The target was a putative CheW protein from Bacillota, possibly a single domain of it: MKNSEFDKEVVFDTEDGMKDKYLVFKIENQFYAIEIRYVTEIIGIQPITEIPHQQPYVKGVINLRGKIIPVIDVRIRMGKEFRKYDDRTCIIVVNVNDVDVGLIVDYVSEVLIIKEEALSTPPDISEADDENKFVRYVGNLTDRLILILDCEKLVLPDKVIKLN

The starting design was an 80-residue minibinder: PDKKELAKIIARQHKRLFKLLDVNVDDTTLKVEPIYSEKTKQHYQRVEMYSKSRNMILYFVYMKSDEGKDLAAFLGLEVL

Folding the sequences together gives this model.
Amino acid sequence: MKNSEFDKEVVFDTEDGMKDKYLVFKIENQFYAIEIRYVTEIIGIQPITEIPHQQPYVKGVINLRGKIIPVIDVRIRMGKEFRKYDDRTCIIVVNVNDVDVGLIVDYVSEVLIIKEEALSTPPDISEADDENKFVRYVGNLTDRLILILDCEKLVLPDKVIKLN
Amino acid sequence: PDKKELAKIIARQHKRLFKLLDVNVDDTTLKVEPIYSEKTKQHYQRVEMYSKSRNMILYFVYMKSDEGKDLAAFLGLEVL
Repeated sequence: MKNSEFDKEVVFDTEDGMKDKYLVFKIENQFYAIEIRYVTEIIGIQPITEIPHQQPYVKGVINLRGKIIPVIDVRIRMGKEFRKYDDRTCIIVVNVNDVDVGLIVDYVSEVLIIKEEALSTPPDISEADDENKFVRYVGNLTDRLILILDCEKLVLPDKVIKLN
Repeated sequence: PDKKELAKIIARQHKRLFKLLDVNVDDTTLKVEPIYSEKTKQHYQRVEMYSKSRNMILYFVYMKSDEGKDLAAFLGLEVL
């Protein structure tokens, strides 16, 4: 009950209530996060309809309560190897610029408040592009590092952002 | 719907995306490929939307829901 009510309570709070809140998830041994304001829901892995002629990280689409939602594998999006999905695998459904996307991650950890003072920006020089191109901030918490991802870059190809 | 109408449906459902990409739907042409999924027992249309002004292809999937609603999802793009 609390997991479903937790999601609804977060969504039904004021927009200020989502400030500084991040959904923390894991890929391999690294913690990542996205701003919770993008998140519409979190579901378990489910059957995916493969769609031909797409980038390897676009795994296909799912039907979620009468909506079709494309799903991307965040491991593959970040240049990592595919890992077979299991019972811990989650789909984080986000909305970015009218684009609904499911983000497949190894598992979802928690929601944290990460204040702006705990955030630092990685260099935006070209030397860092290949290694951390999706990382918008680095969150330095008491005893762990959290890489905060840019949802827009995850969902849209790199070349889209720099078309002009 | 015909290709012209389909393009407008897709653009209406993705207004912020089209603004971000600076794509004018009126300057696009569509290729549509039917797809049947054995896993879900559902029919989809794979849509390639070529933007002449931006020289790029946008990929969508489209279907009509059981209630008759138009459903479209953005899959990605390719810059030519």

The site took in a target loop running from Thr49 to His53, a nonpolar strand surface at Ile68 and Pro70, the segment from Asn97 to Val99, and the C-terminal tail. The binder met the loop with Ile35 on its first strand and Tyr44 and Arg46 on its second. Its Met63, Leu71 and Ala73 gathered around target Ile68, its second helix lay against target Asp98 and Val99, and its fourth strand reached the tail. All structures and binding changes here were computed from modelled interfaces, and none was measured. Each variant was compared with its parent, the best design up to that point.

Changing lysine 15 to proline together with glycine 76 to methionine was computed to be unfavorable. Lys15, on the second helix, had only grazed target Asp98, and Gly76, on the fourth strand, had no lasting contact. The variant could not be placed reliably on the target. Proline may have disturbed the helix, or methionine may have lacked room, but the two effects were not separated.

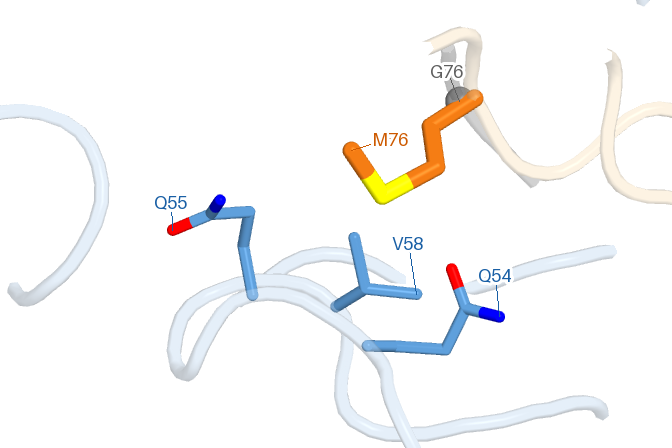
Glycine 76 to methionine, with the old residue in gray, the new side chain in orange and target Gln54, Gln55 and Val58 in blue. Here and below, any dashes link polar atoms that lie close in one sampled model; the description keeps to bonds found in a majority of the models.

With isoleucine 35 to arginine, computed binding went down sharply. Ile35 had rested on target Ile51 and Pro52, and no dependable complex emerged without it. The replacement put a charge against a nonpolar patch already touched by binder Arg46, so repulsion between the arginines was a plausible cause.

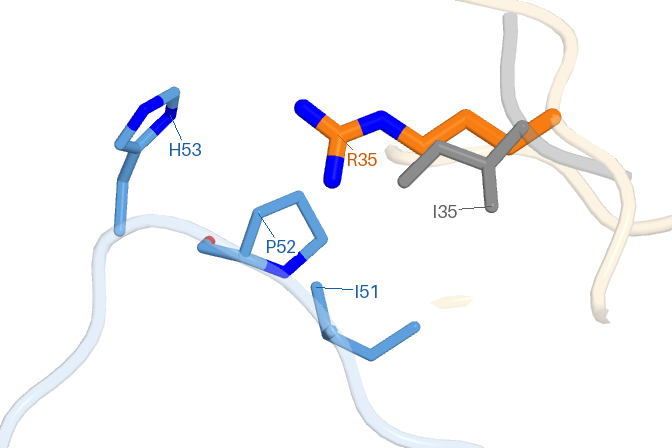
Isoleucine 35 to arginine, overlaid on the parent's pose, with target Ile51, Pro52 and His53.

Lysine 15 to asparagine was predicted to be tolerated, without any gain, and the parent was retained. The glancing contact with target Asp98 disappeared, as did a hydrogen bond from binder Arg46 to the backbone of target His53. The lysine apparently contributed little.

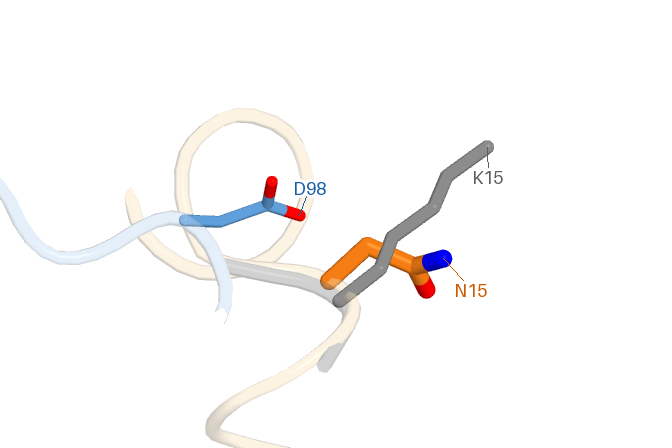
Lysine 15 to asparagine, near target Asp98.

Predicted affinity was lower for alanine 73 to glycine. The alanine methyl group had sat on target Ile68 and Pro70, and the variant's position was uncertain. In this parent, that small hydrophobic contact, or alanine's stiffer backbone, probably helped to seat the fourth strand.

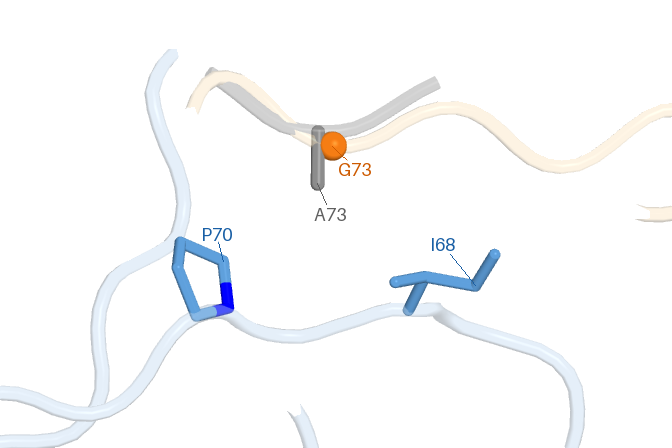
Alanine 73 to glycine, opposite target Ile68 and Pro70.

The pairing of serine 37 to asparagine with tyrosine 44 to glutamine was predicted to be severely damaging. Both residues had faced target Thr49, the serine lightly and the tyrosine closely, and no clear binding mode remained. Losing the broad aromatic surface seemed a likely cost, although the asparagine could also have contributed.

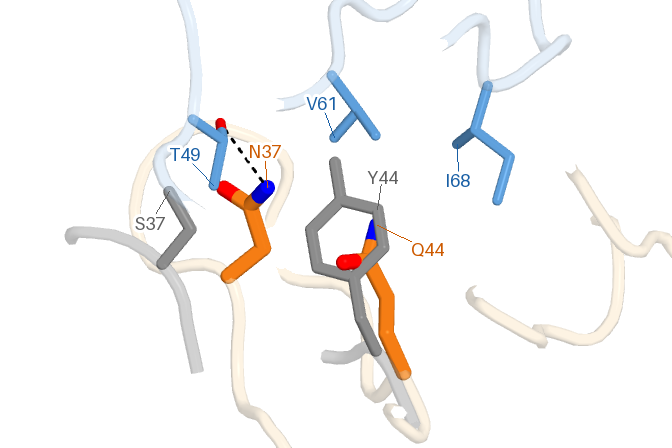
Tyrosine 44 to glutamine and serine 37 to asparagine, with target Thr49, Val61 and Ile68.

Arginine 46 to methionine was predicted to weaken binding. Arg46 had lain along target Ile51, Pro52 and His53, hydrogen bonding to the backbone of the latter two. The variant gave no trustworthy structure, but methionine offers a long nonpolar chain with no hydrogen bond donor, which suggested that a polar tip mattered here.

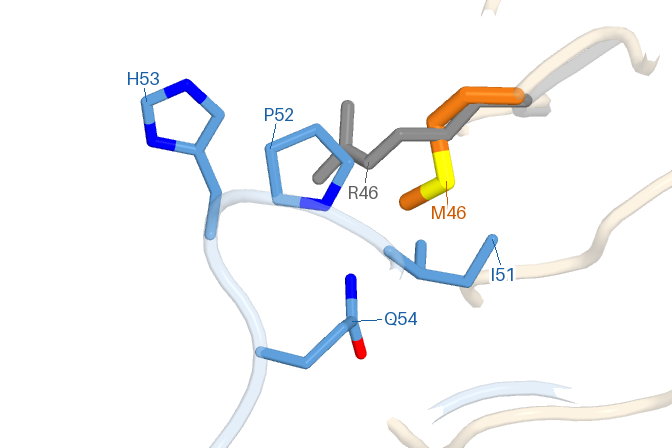
Arginine 46 to methionine, beside target Ile51, Pro52, His53 and Gln54.

Combining isoleucine 35 to arginine with arginine 46 to tyrosine was computed to be favorable, and this variant became the parent. Arg35 now donated a hydrogen bond to the backbone of target Pro52, while Tyr46 covered target Ile51 and bonded to His53. Binder Thr40 and Gln42 gained contacts with target Thr49, and Thr40 also with Pro47, although binder Leu17 and Phe74 came away from target Val99. Since Arg35 alone had been so costly, its effect depended on position 46. The two positions seemed to have traded jobs, leaving one arginine at the loop with a hydrophobic partner beside it.

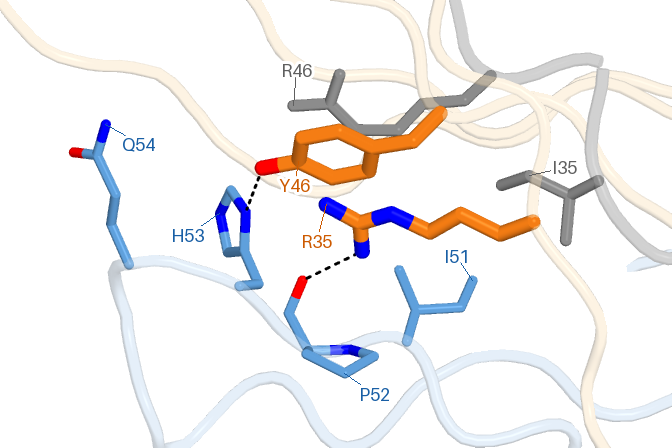
Arginine 46 to tyrosine and isoleucine 35 to arginine, beside target Ile51, Pro52, His53 and Gln54.

When glycine 76 to methionine was made alone in this parent, predicted affinity was much lower. The glycine had just brushed target His53, Gln55 and Pro157, and the variant found no convincing fit. Most likely a long side chain crowded the space between the target's loop and tail.

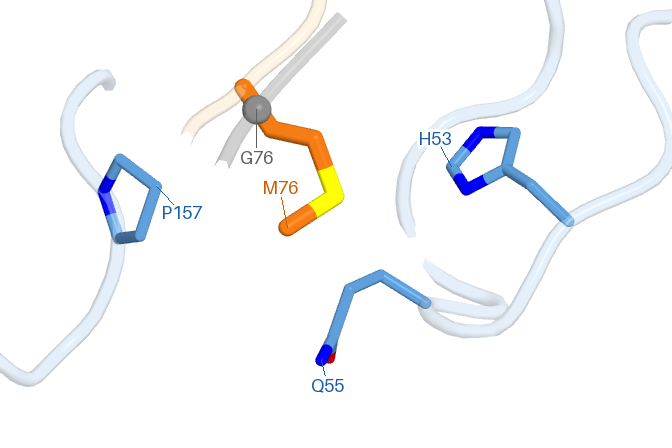
Glycine 76 to methionine, among target His53, Gln55 and Pro157.

Leucine 77 to tyrosine left computed binding about level and was not kept. The leucine, on the fourth strand, had leaned on target Val160, whereas the ring lay on Pro157. At the target loop, His53 bonded to binder Glu33 and Arg35 in place of Tyr46, and gains and losses appeared to cancel.

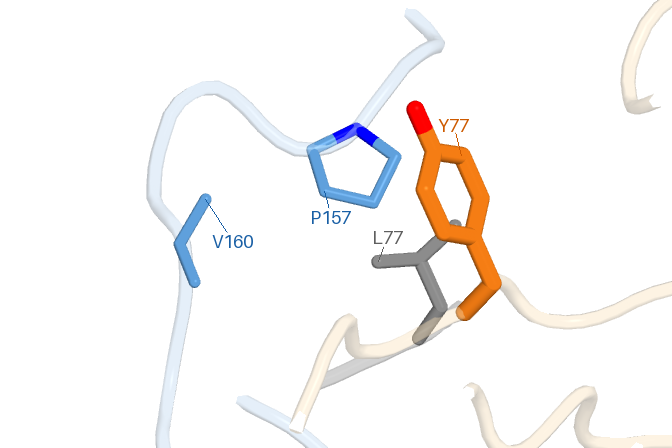
Leucine 77 to tyrosine, with target Pro157 and Val160.

Glutamine 42 to serine was computed to be strongly unfavorable. Gln42, on the second strand, had pressed against target Thr49, and the new complex was poorly defined. Serine may have been too short to reach, though that contact alone hardly explained so large a drop.

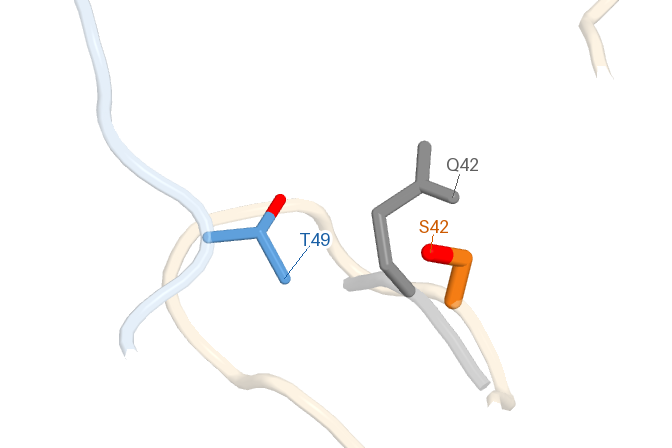
Glutamine 42 to serine, overlaid on the parent's pose, with target Thr49.

For leucine 77 to methionine, computed binding went down. Packing against target Val160 gave way to faint contacts with Pro157, Lys159 and Val160. Binder Arg35 also lost its bond to the target backbone, and Tyr46 switched from target His53 to Gln54. The flexible methionine perhaps settled on the tail less well than a branched chain or a ring.

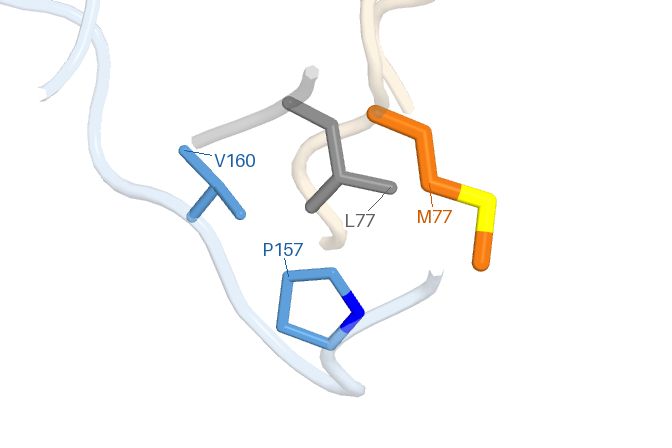
Leucine 77 to methionine, with target Pro157 and Val160.

Alanine 73 to glycine, now made alongside Arg35 and Tyr46, was predicted to strengthen binding and was carried forward. Glycine kept only a trace of alanine's contact with target Ile68, but the binder shifted. Its Arg35 and Tyr44 closed onto target Pro52 and its Glu33 bonded to His53, while the hydrogen bonds from Arg35 and Tyr46 and the packing of Gln42 were lost. Removing the methyl group, unfavorable in the starting design, may have let the remodelled strands find a better seat on the loop.

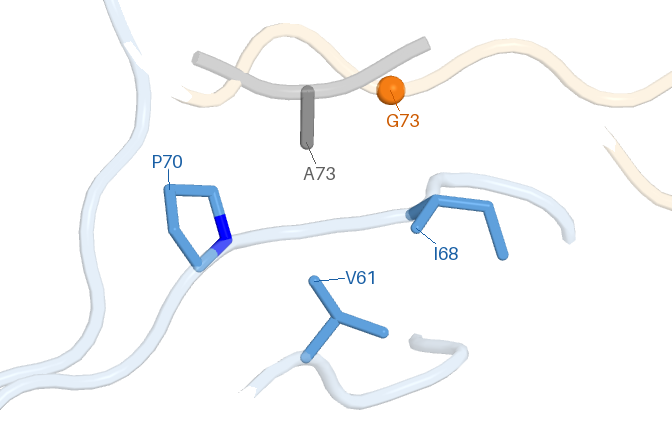
Alanine 73 to glycine, opposite target Val61, Ile68 and Pro70.

In the shifted parent, leucine 77 to tyrosine was predicted to be advantageous, and it too was kept. Leu77 no longer had a persistent partner on the target, so there was presumably little to give up. The tyrosine only skimmed target Pro157, however, and the contacts did not fully account for the gain.

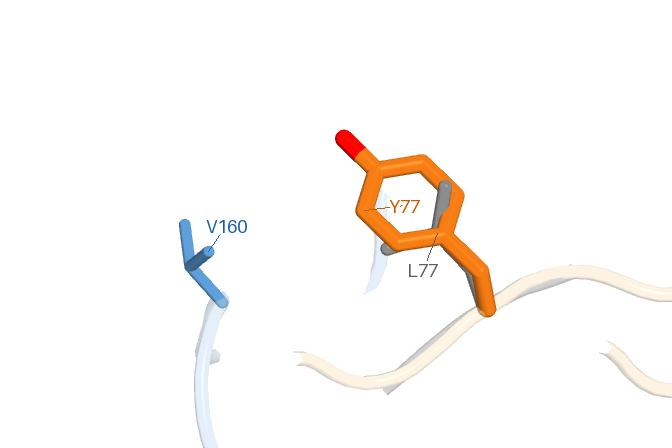
Leucine 77 to tyrosine, near target Val160.

Glutamate 33 to aspartate with serine 37 to arginine sent computed binding far down. On the first strand, Glu33 had bonded to target His53, while Ser37 had nestled against target Thr49 and bonded to Glu50. No reliable arrangement was found for the variant. Aspartate may have fallen short of the histidine, or arginine may have been too bulky for the serine's place.

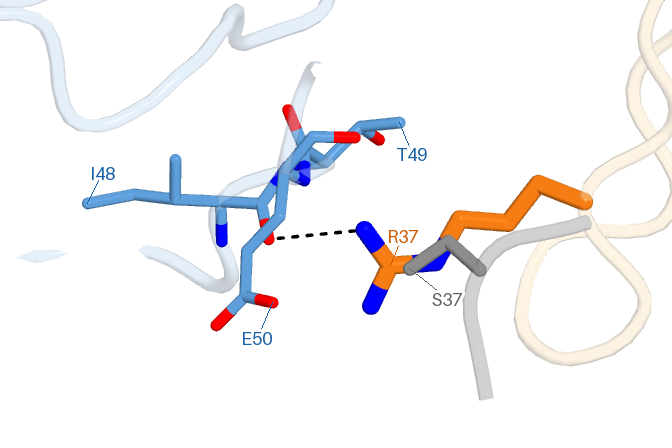
Serine 37 to arginine, beside target Ile48, Thr49 and Glu50.

Glutamate 48 to leucine with leucine 80 to lysine was predicted to weaken binding, so the parent stood. On the second strand, Leu48 reached target Leu163 where the glutamate had made no stable contact, but the binder's terminal residue lost its own hold on Leu163. Putting a charge in place of that leucine pairing may have cost more than the new contact returned, although neither replacement was tested alone.

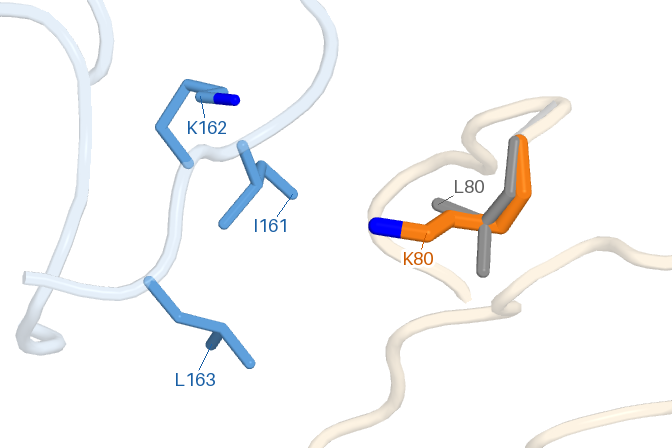
Leucine 80 to lysine, with target Ile161, Lys162 and Leu163.

The best design therefore carried Arg35, Tyr46, Gly73 and Tyr77. Its interface was modelled with confidence, and its predicted affinity was much higher than that of the starting design.

Its sequence was: PDKKELAKIIARQHKRLFKLLDVNVDDTTLKVEPRYSEKTKQHYQYVEMYSKSRNMILYFVYMKSDEGKDLAGFLGYEVL

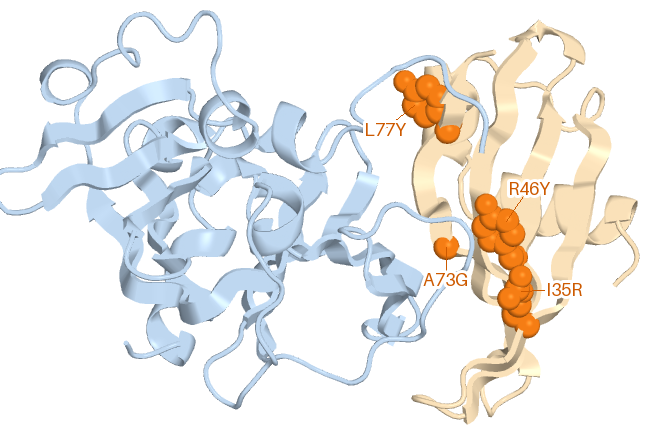
The final complex, with the target in pale blue, the binder in pale orange and the side chains that differ from the start as orange spheres.

Taken together, the predictions favored a binder that covered the target loop from Pro47 to His53 with side chains able both to pack and to hydrogen bond. That meant tyrosines at binder positions 44 and 46 over target Ile51 and Pro52, arginine at 35 when paired with Tyr46, glutamate at 33 reaching target His53, and small hydroxyl residues at 37 and 40 beside target Thr49. Nonpolar residues held the rest of the modelled interface: binder Val61, Met63 and Leu71 around target Ile68, Phe74 on target Val99, and Leu80 on target Leu163. Binder Glu78 added a bond to the backbone of target Lys162.

Glycine at 73 was favored only after positions 35 and 46 had changed, and tyrosine at 77 only after the binder had shifted. The predictions went against arginines at both 35 and 46, methionine at 46, 76 or 77, serine at 42 while glutamine there touched the loop, and the paired replacements that enlarged Ser37.